Target, tellurite resistance protein TerB from Flavobacteriaceae: MKNKQDSTTLFYQNLGELFYAIANADGVVEATEIETLKMVVKQAWSHSNNANIIVAMFDWLHDTKAHEAEVCFDNFLSYMTTNKVLFTPKTKALVLQTANAIASRFSGRNKSELILLAKLDIELKKI

Starting minibinder: MSAIEKFLKEQLTEEEFKGWKPEFKEIWEEAKREGKDVIEEDFLEFFGRKFLEEAREKRRAAQ

Predicted starting complex, target first:
Amino acid sequence: MKNKQDSTTLFYQNLGELFYAIANADGVVEATEIETLKMVVKQAWSHSNNANIIVAMFDWLHDTKAHEAEVCFDNFLSYMTTNKVLFTPKTKALVLQTANAIASRFSGRNKSELILLAKLDIELKKI
Amino acid sequence: MSAIEKFLKEQLTEEEFKGWKPEFKEIWEEAKREGKDVIEEDFLEFFGRKFLEEAREKRRAAQ
């Protein structure tokens, strides 16, 4: 899509890419795990009418299965770097909280997911 | 002894503290293999905080 899309929609779609990357860090997300992830996202972002956009993007990425976790993660970092004003301290904290909750629900000791969490935390501190 | 290791030792039981170093070494080697735009010092600080948080969560879940 070109620059005609609502900037709010893009923000929440990029969150969907991030959360998909973390959940899919070792390559597989099962259908039951998706429902658990949706609950975590809705709970963390419940005061936003746009939580459904996060979930819709996640569903789309999962259904197409052509998207690598590393690519989705890098897309989010690129978006974040070019849209720093949207990442207030409160937003950063909520993003990290949600990412950690997703990682904890799939496996707290998965190396790939922990590496992605580390990179996310470090990059958020830079902006 | 690093600052984060000293902090972990002060905040964790002896049982909880065991294994942090081997675990860090293992994950850091993997991070280097995966493409590594992260310096070791930053990663160590992140890992230490995460390790402490997970130990505290396990403590609470066991109660």
């Amino acid at each position: 899509m070109k620059n005609k899309q609502d900037s709010t929609t893009l923000f929440y779609q990029n969150l969907g890419e991030l959360f998909y990357a973390i959940a899919n860090a070792d390559g597989v997300v099962e259908a039951t795990e998706i429902e658990t992830l949706k609950m975590v996202v809705k709970q963390a972002w419940s005061h936003s009418n746009n939580a459904n956009i996060i979930v819709a993007m996640f569903d789309w990425l999962h259904d197409t299965k052509a998207h690598e976790a590393e690519v989705c993660f890098d897309n989010f970092l690129s978006y974040m770097t070019t849209n720093k004003v949207l990442f207030t301290p409160k937003t950063k904290a909520l993003v990290l909280q949600t990412a950690n909750a997703i990682a904890s629900r799939f496996s707290g000791r998965n190396k790939s997911e922990l590496i992605l969490l580390a990179k996310l935390d470090i990059e958020l501190k830079k902006i | 002894m690093s600052a984060i290791e000293k902090f972990l030792k002060e905040q964790l039981t002896e049982e909880e503290f065991k294994g942090w170093k081997p675990e860090f070494k293992e994950i850091w080697e993997e991070a280097k293999r995966e493409g590594k735009d992260v310096i070791e010092e930053d990663f160590l600080e992140f890992f230490g905080r995460k390790f402490l948080e997970e130990a505290r969560e396990k403590r609470r879940a066991a109660q």

All structures and binding outcomes were predicted, and none was measured.

## Design 1

For p.Val38Glu/p.Phe46Trp, the predicted call was far worse than the starting design, the first baseline. Binder loop residue Val38 had rested against target Lys119 and Ile122, and Phe46 in helix 3 against target Leu114, Leu117, Ala118 and Asp121. The variant could not be placed reliably. Added charge or an oversized ring may have disrupted this packing.

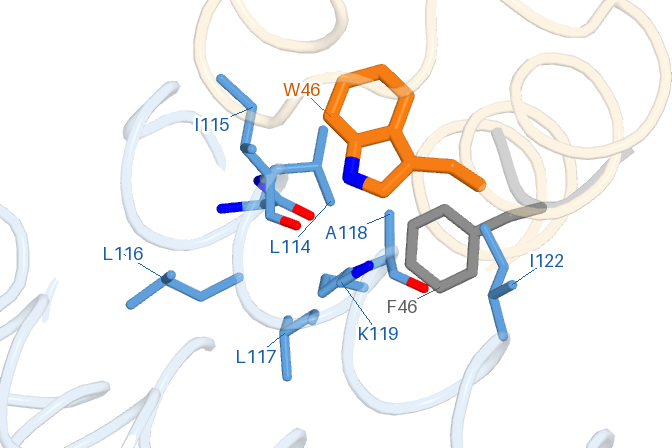
The p.Phe46Trp change on the baseline pose near target Leu114, Leu117 and Ala118, with the old side chain gray, the new one orange and target residues blue. These views use one predicted model apiece and draw its polar contacts as dashes; the text follows the consensus of the predictions, so the two can differ.

## Design 2

The p.Glu34Gln/p.Lys50Ala variant looked like a worse binder than the baseline in the prediction. Binder Glu34 in helix 2 had hydrogen-bonded to target Ser112, while Lys50 in helix 3 had hydrogen-bonded to target Asn100 and touched Leu114. The new pose was uncertain. Alanine cannot supply lysine's hydrogen bond, but either change could have been responsible.

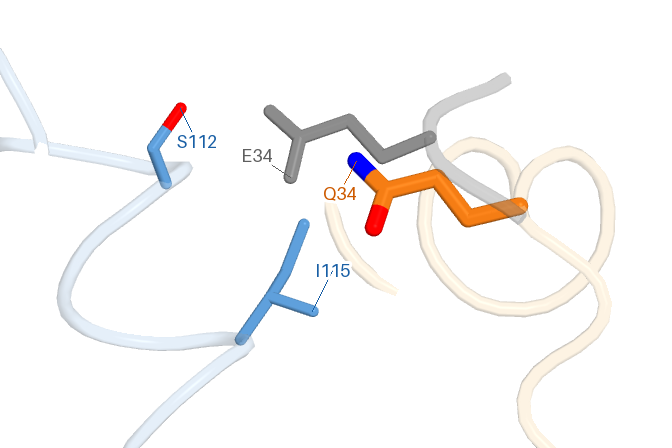
The p.Glu34Gln change beside target Ser112 and Ile115.

## Design 3

As modelled, p.Glu26Gln/p.Ile27Ser made the binder far less sticky toward the target. In helix 2, Glu26 had formed a salt bridge with target Lys111, and Ile27 had nestled against target Lys111, Leu114 and Ile115. No dependable pose remained, plausibly because a complementary charge and a hydrophobic side chain were removed together.

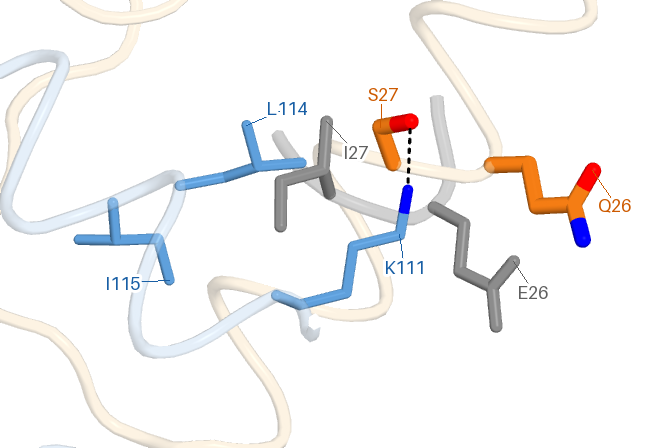
The p.Glu26Gln/p.Ile27Ser changes with target Lys111, Leu114 and Ile115.

## Design 4

After p.Ile27Ala, the binder was predicted to hold the target far more loosely than the baseline did. Shortening this side chain alone left the pose unresolved. Together with the serine variant, this suggested that position 27 needed nonpolar bulk to reach target Lys111, Leu114 and Ile115.

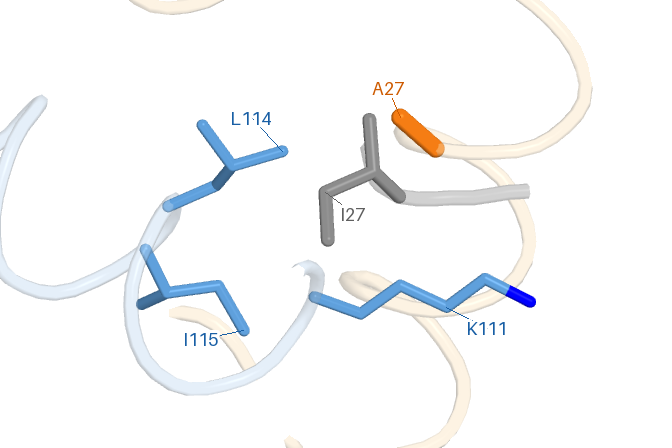
The p.Ile27Ala change with target Lys111, Leu114 and Ile115.

## Design 5

With p.Trp20Phe/p.Phe47Met, the complex was expected to form more readily. Neither binder position had made a consistent target contact, and position 20 in helix 2 still made none. Met47 in helix 3 now reached target Leu114, and binder Glu54 gained a salt bridge to target Arg109. Flexible methionine may have fitted where a rigid ring could not, although its effect was not isolated. Both changes entered the baseline.

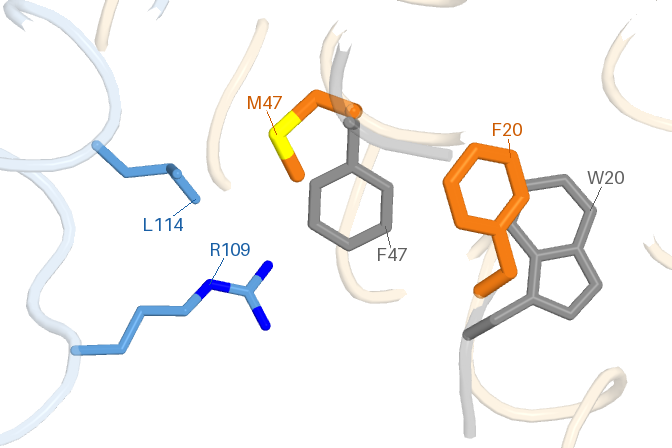
The p.Trp20Phe/p.Phe47Met changes with target Arg109 and Leu114.

## Design 6

For p.Glu26Asp/p.Phe43Ile, the computed call was far worse than the new baseline. Binder Glu26 had paired with target Lys111, and Phe43 in helix 3 had covered target Ile115 and Ala118. The variant lacked a trustworthy pose. Since aspartate preserves the charge, loss of the aromatic ring seemed the likelier cause.

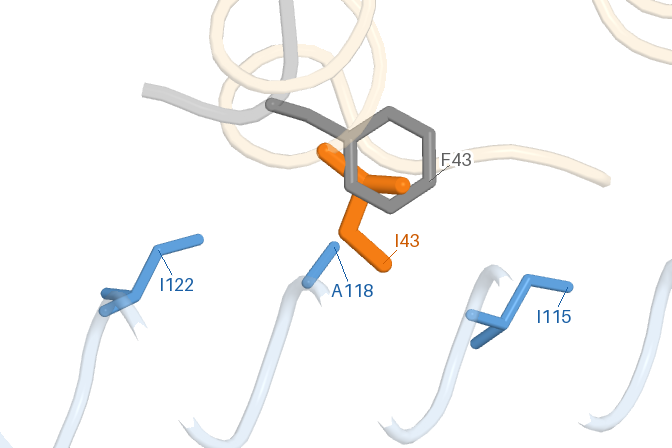
The p.Phe43Ile change near target Ile115, Ala118 and Ile122.

## Design 7

The p.Glu23Phe/p.Glu26Asp variant was predicted to be a better binder than the baseline. Position 23 in helix 2 exchanged a salt bridge with target Arg109 for hydrophobic contact with Phe106 and Leu114, while binder Asp26 kept the bridge to target Lys111. Binder Glu30 also gained contact with that lysine, and binder Lys50 and Glu54 with target Phe106.

Covering this nonpolar patch may have outweighed the lost charge pair. The tolerance of Asp26 here further implicated Ile43 in design 6. Both changes were carried forward.

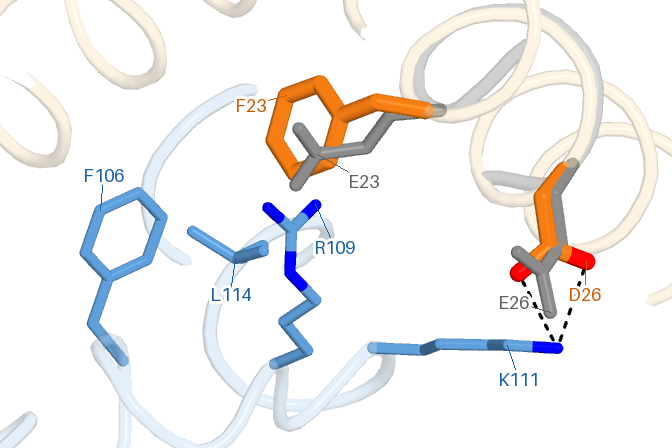
The p.Glu23Phe/p.Glu26Asp changes with target Phe106, Arg109, Lys111 and Leu114.

## Design 8

In the prediction, p.Asp26Gln/p.Glu30Phe left the binder much less sticky. Its helix 2 had presented Asp26 to target Lys111, and Glu30 to both Lys111 and Ile115. No reliable arrangement emerged, possibly because both acidic side chains beside that lysine were gone.

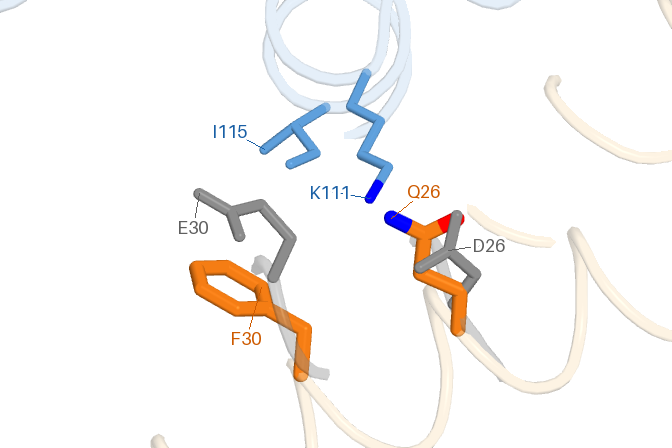
The p.Asp26Gln/p.Glu30Phe changes on the baseline pose, with target Lys111 and Ile115.

## Design 9

After p.Asp42Asn/p.Phe46Lys, the modelled grip on the target was far looser. In binder helix 3, Asp42 had leaned on target Ile122, and Phe46 on target Leu117, Ala118 and Asp121. The new contacts could not be established, but burying a charged lysine on this largely nonpolar surface would probably be costly.

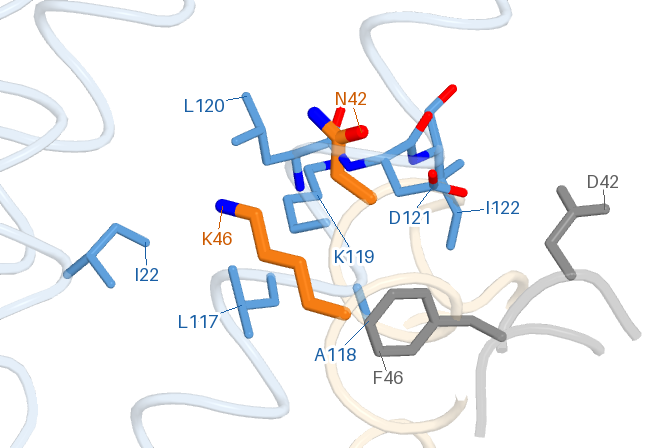
The p.Asp42Asn/p.Phe46Lys changes on the baseline pose, near target Leu117, Ala118, Asp121 and Ile122.

## Design 10

With p.Val38Phe, the complex was predicted to form more readily. In the baseline, binder Val38 touched only target Ile122, whereas phenylalanine extended from the loop across Ile115, Ala118, Lys119 and Ile122. The broader packing apparently outweighed the loss of a backbone hydrogen bond between binder Asp37 and target Lys119. This design became the baseline.

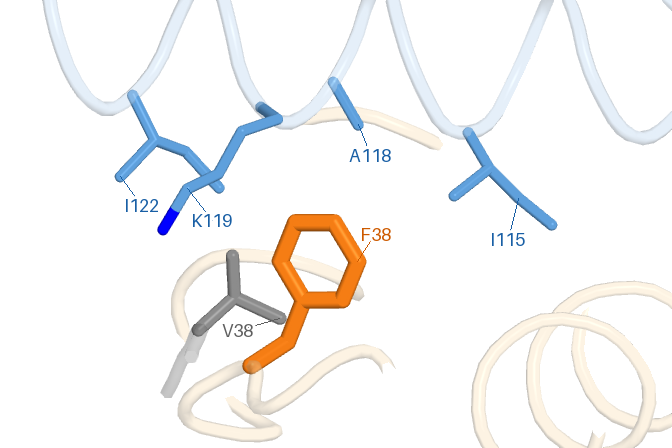
The p.Val38Phe change with target Ile115, Ala118, Lys119 and Ile122.

## Design 11

For p.Lys36Glu/p.Glu54Gly, the predicted call was no real difference. Binder loop residue 36 stayed against target Ile115 and switched its salt bridge from target Glu70 to Lys119, perhaps an even trade. Position 54 in helix 3 only grazed the target, at Phe106 before and Arg109 after. Neither change was kept.

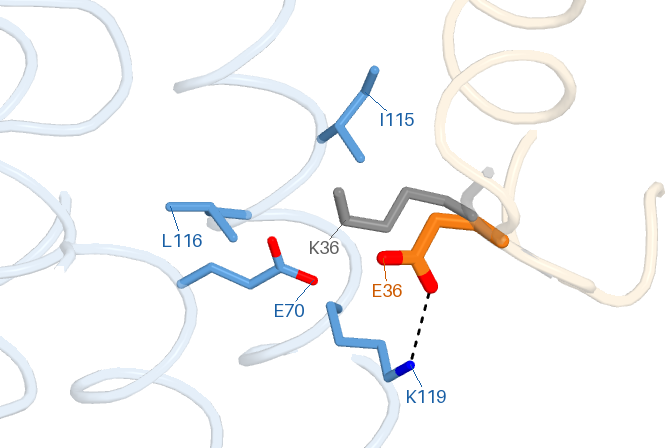
The p.Lys36Glu change with target Glu70, Ile115, Leu116 and Lys119.

## Design 12

The p.Phe23Asp variant looked like a worse binder in the model. Binder Phe23 had lain against target Leu114, whereas aspartate met Phe106 instead. New contacts from binder Phe20 and Met47 to target Phe106, and from binder Glu54 to target Arg105, did not compensate. A carboxylate probably suited this hydrophobic patch poorly.

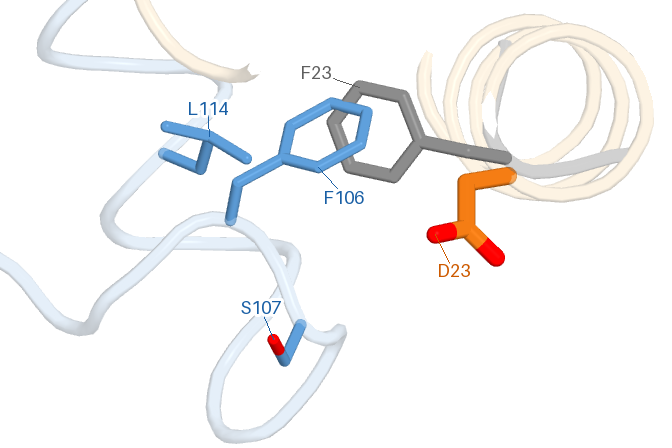
The p.Phe23Asp change with target Phe106, Ser107 and Leu114.

## Design 13

As computed, p.Ala31Ile rendered the binder far less sticky. This helix 2 position still touched target Ile115, but binder Glu34 lost its hydrogen bond to target Ser112, and binder Lys36 lost contact with Ile115. The branched side chain may have wedged apart surfaces that alanine allowed to meet.

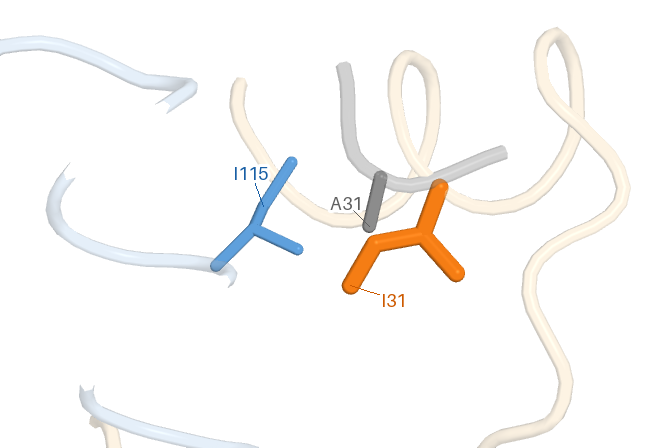
The p.Ala31Ile change beside target Ile115.

## Design 14

After p.Phe23Trp, the binder was expected to hold on about as tightly as the baseline did. Tryptophan only brushed target Leu114, where phenylalanine had packed. Given the glutamate and aspartate variants, an uncharged aromatic group at binder position 23 may have mattered more than that particular contact. Phe23 was retained.

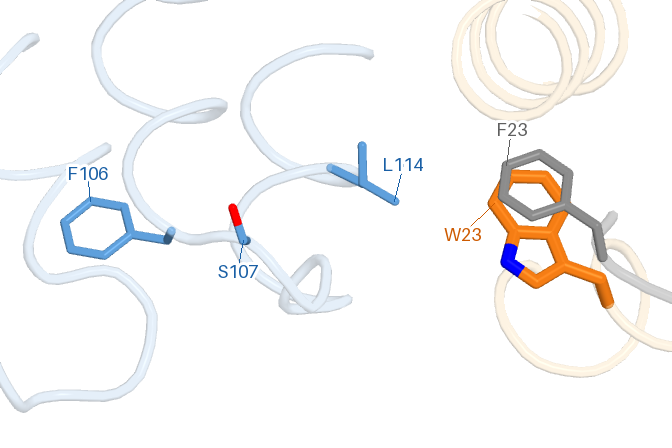
The p.Phe23Trp change with target Phe106, Ser107 and Leu114.

## Design 15

With p.Glu34Arg/p.Glu54Phe, the complex was predicted to form far less readily. Binder Glu34 had hydrogen-bonded to target Ser112 and Glu54 had skimmed target Phe106, but neither replacement made a lasting contact. The binder shifted, separating its Phe23 from target Leu114 and its Asp26 from target Lys111. Because position 54 had tolerated glycine, charge reversal at 34 was a plausible, though unisolated, cause.

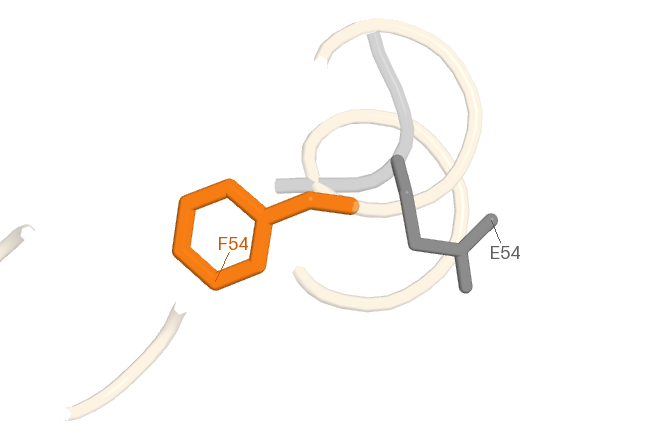
The p.Glu54Phe change with the baseline binder laid onto the new pose and no target residue near enough to draw.

## Design 16

For p.Asp42Glu/p.Phe46Lys, the computed call was far worse. No credible pose replaced the one in which binder Asp42 met target Ile122 and Phe46 covered target Leu117, Ala118 and Asp121. Unlike in design 9, position 42 kept its charge, which strengthened the suspicion against Lys46.

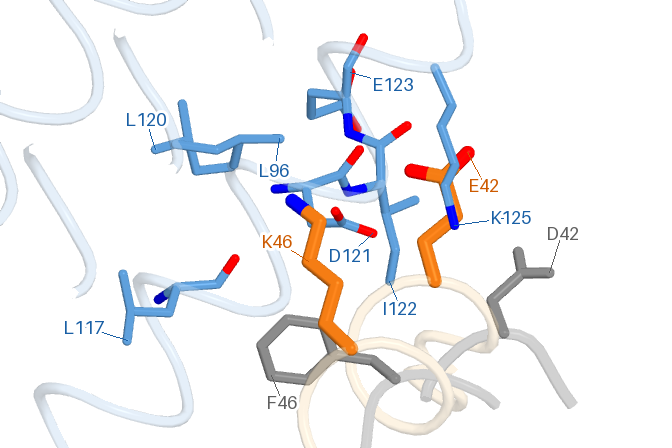
The p.Asp42Glu/p.Phe46Lys changes on the baseline pose, near target Leu117, Asp121 and Ile122.

## Design 17

The p.Glu30Tyr/p.Phe43Asn variant was modelled as a far worse binder than the baseline. Binder Glu30 had lain along target Lys111 and Ile115, and binder Phe43 against target Ala118. The variant's placement was uncertain. Crowding by tyrosine or loss of hydrophobic surface with asparagine could each have contributed, and the baseline was kept.

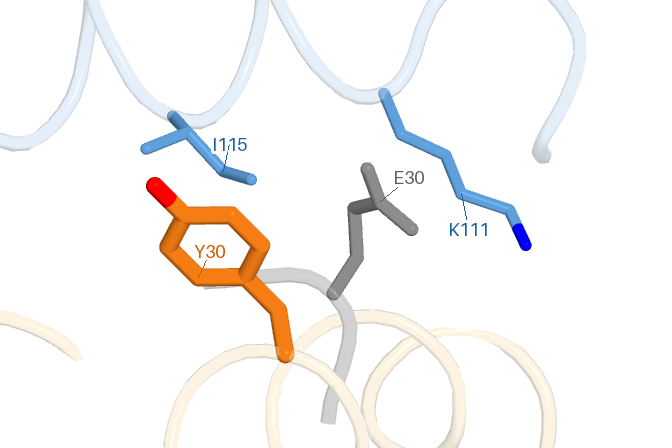
The p.Glu30Tyr change on the baseline pose, with target Lys111 and Ile115.

## Final design and target preferences

Design 10, carrying p.Trp20Phe/p.Glu23Phe/p.Glu26Asp/p.Val38Phe/p.Phe47Met, ranked best overall. It had a confidently modelled interface and was predicted to bind far better than the start.

Final sequence: MSAIEKFLKEQLTEEEFKGFKPFFKDIWEEAKREGKDFIEEDFLEFMGRKFLEEAREKRRAAQ

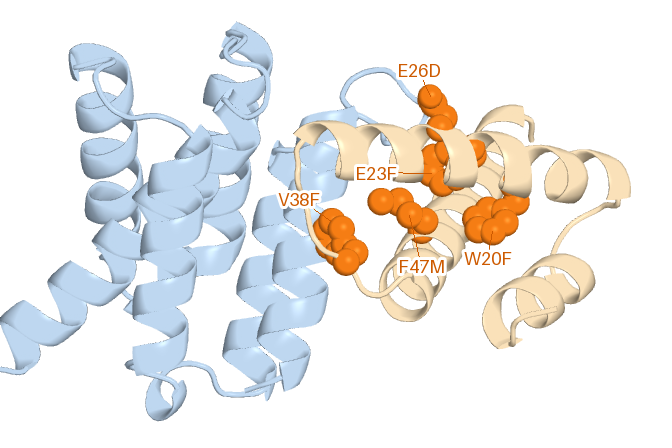
The final complex, with the target pale blue, the binder pale orange and side chains differing from the start as orange spheres.

The predictions favored hydrophobic coverage of the target helix bearing Leu114, Ile115, Leu117, Ala118 and Ile122. On the binder, this meant phenylalanine at 38, 43 and 46, an aromatic residue at 23, methionine at 47, isoleucine's bulk at 27 and a small alanine at 31. Around this core, they favored acidic residues at 26 and 30 beside target Lys111, and hydrogen bonds from binder Glu34 and Lys50 to target Ser112 and Asn100, respectively. Only positions 23, 27, 31 and 38 were tested singly, so the other preferences were less certain.

The predictions disfavored an acid at binder position 23, a small residue at 27 and added bulk at 31. Paired changes also argued against neutralizing 26, placing a ring at 30, reversing the charge at 34, putting an acid at 38, or replacing Phe43 or Phe46.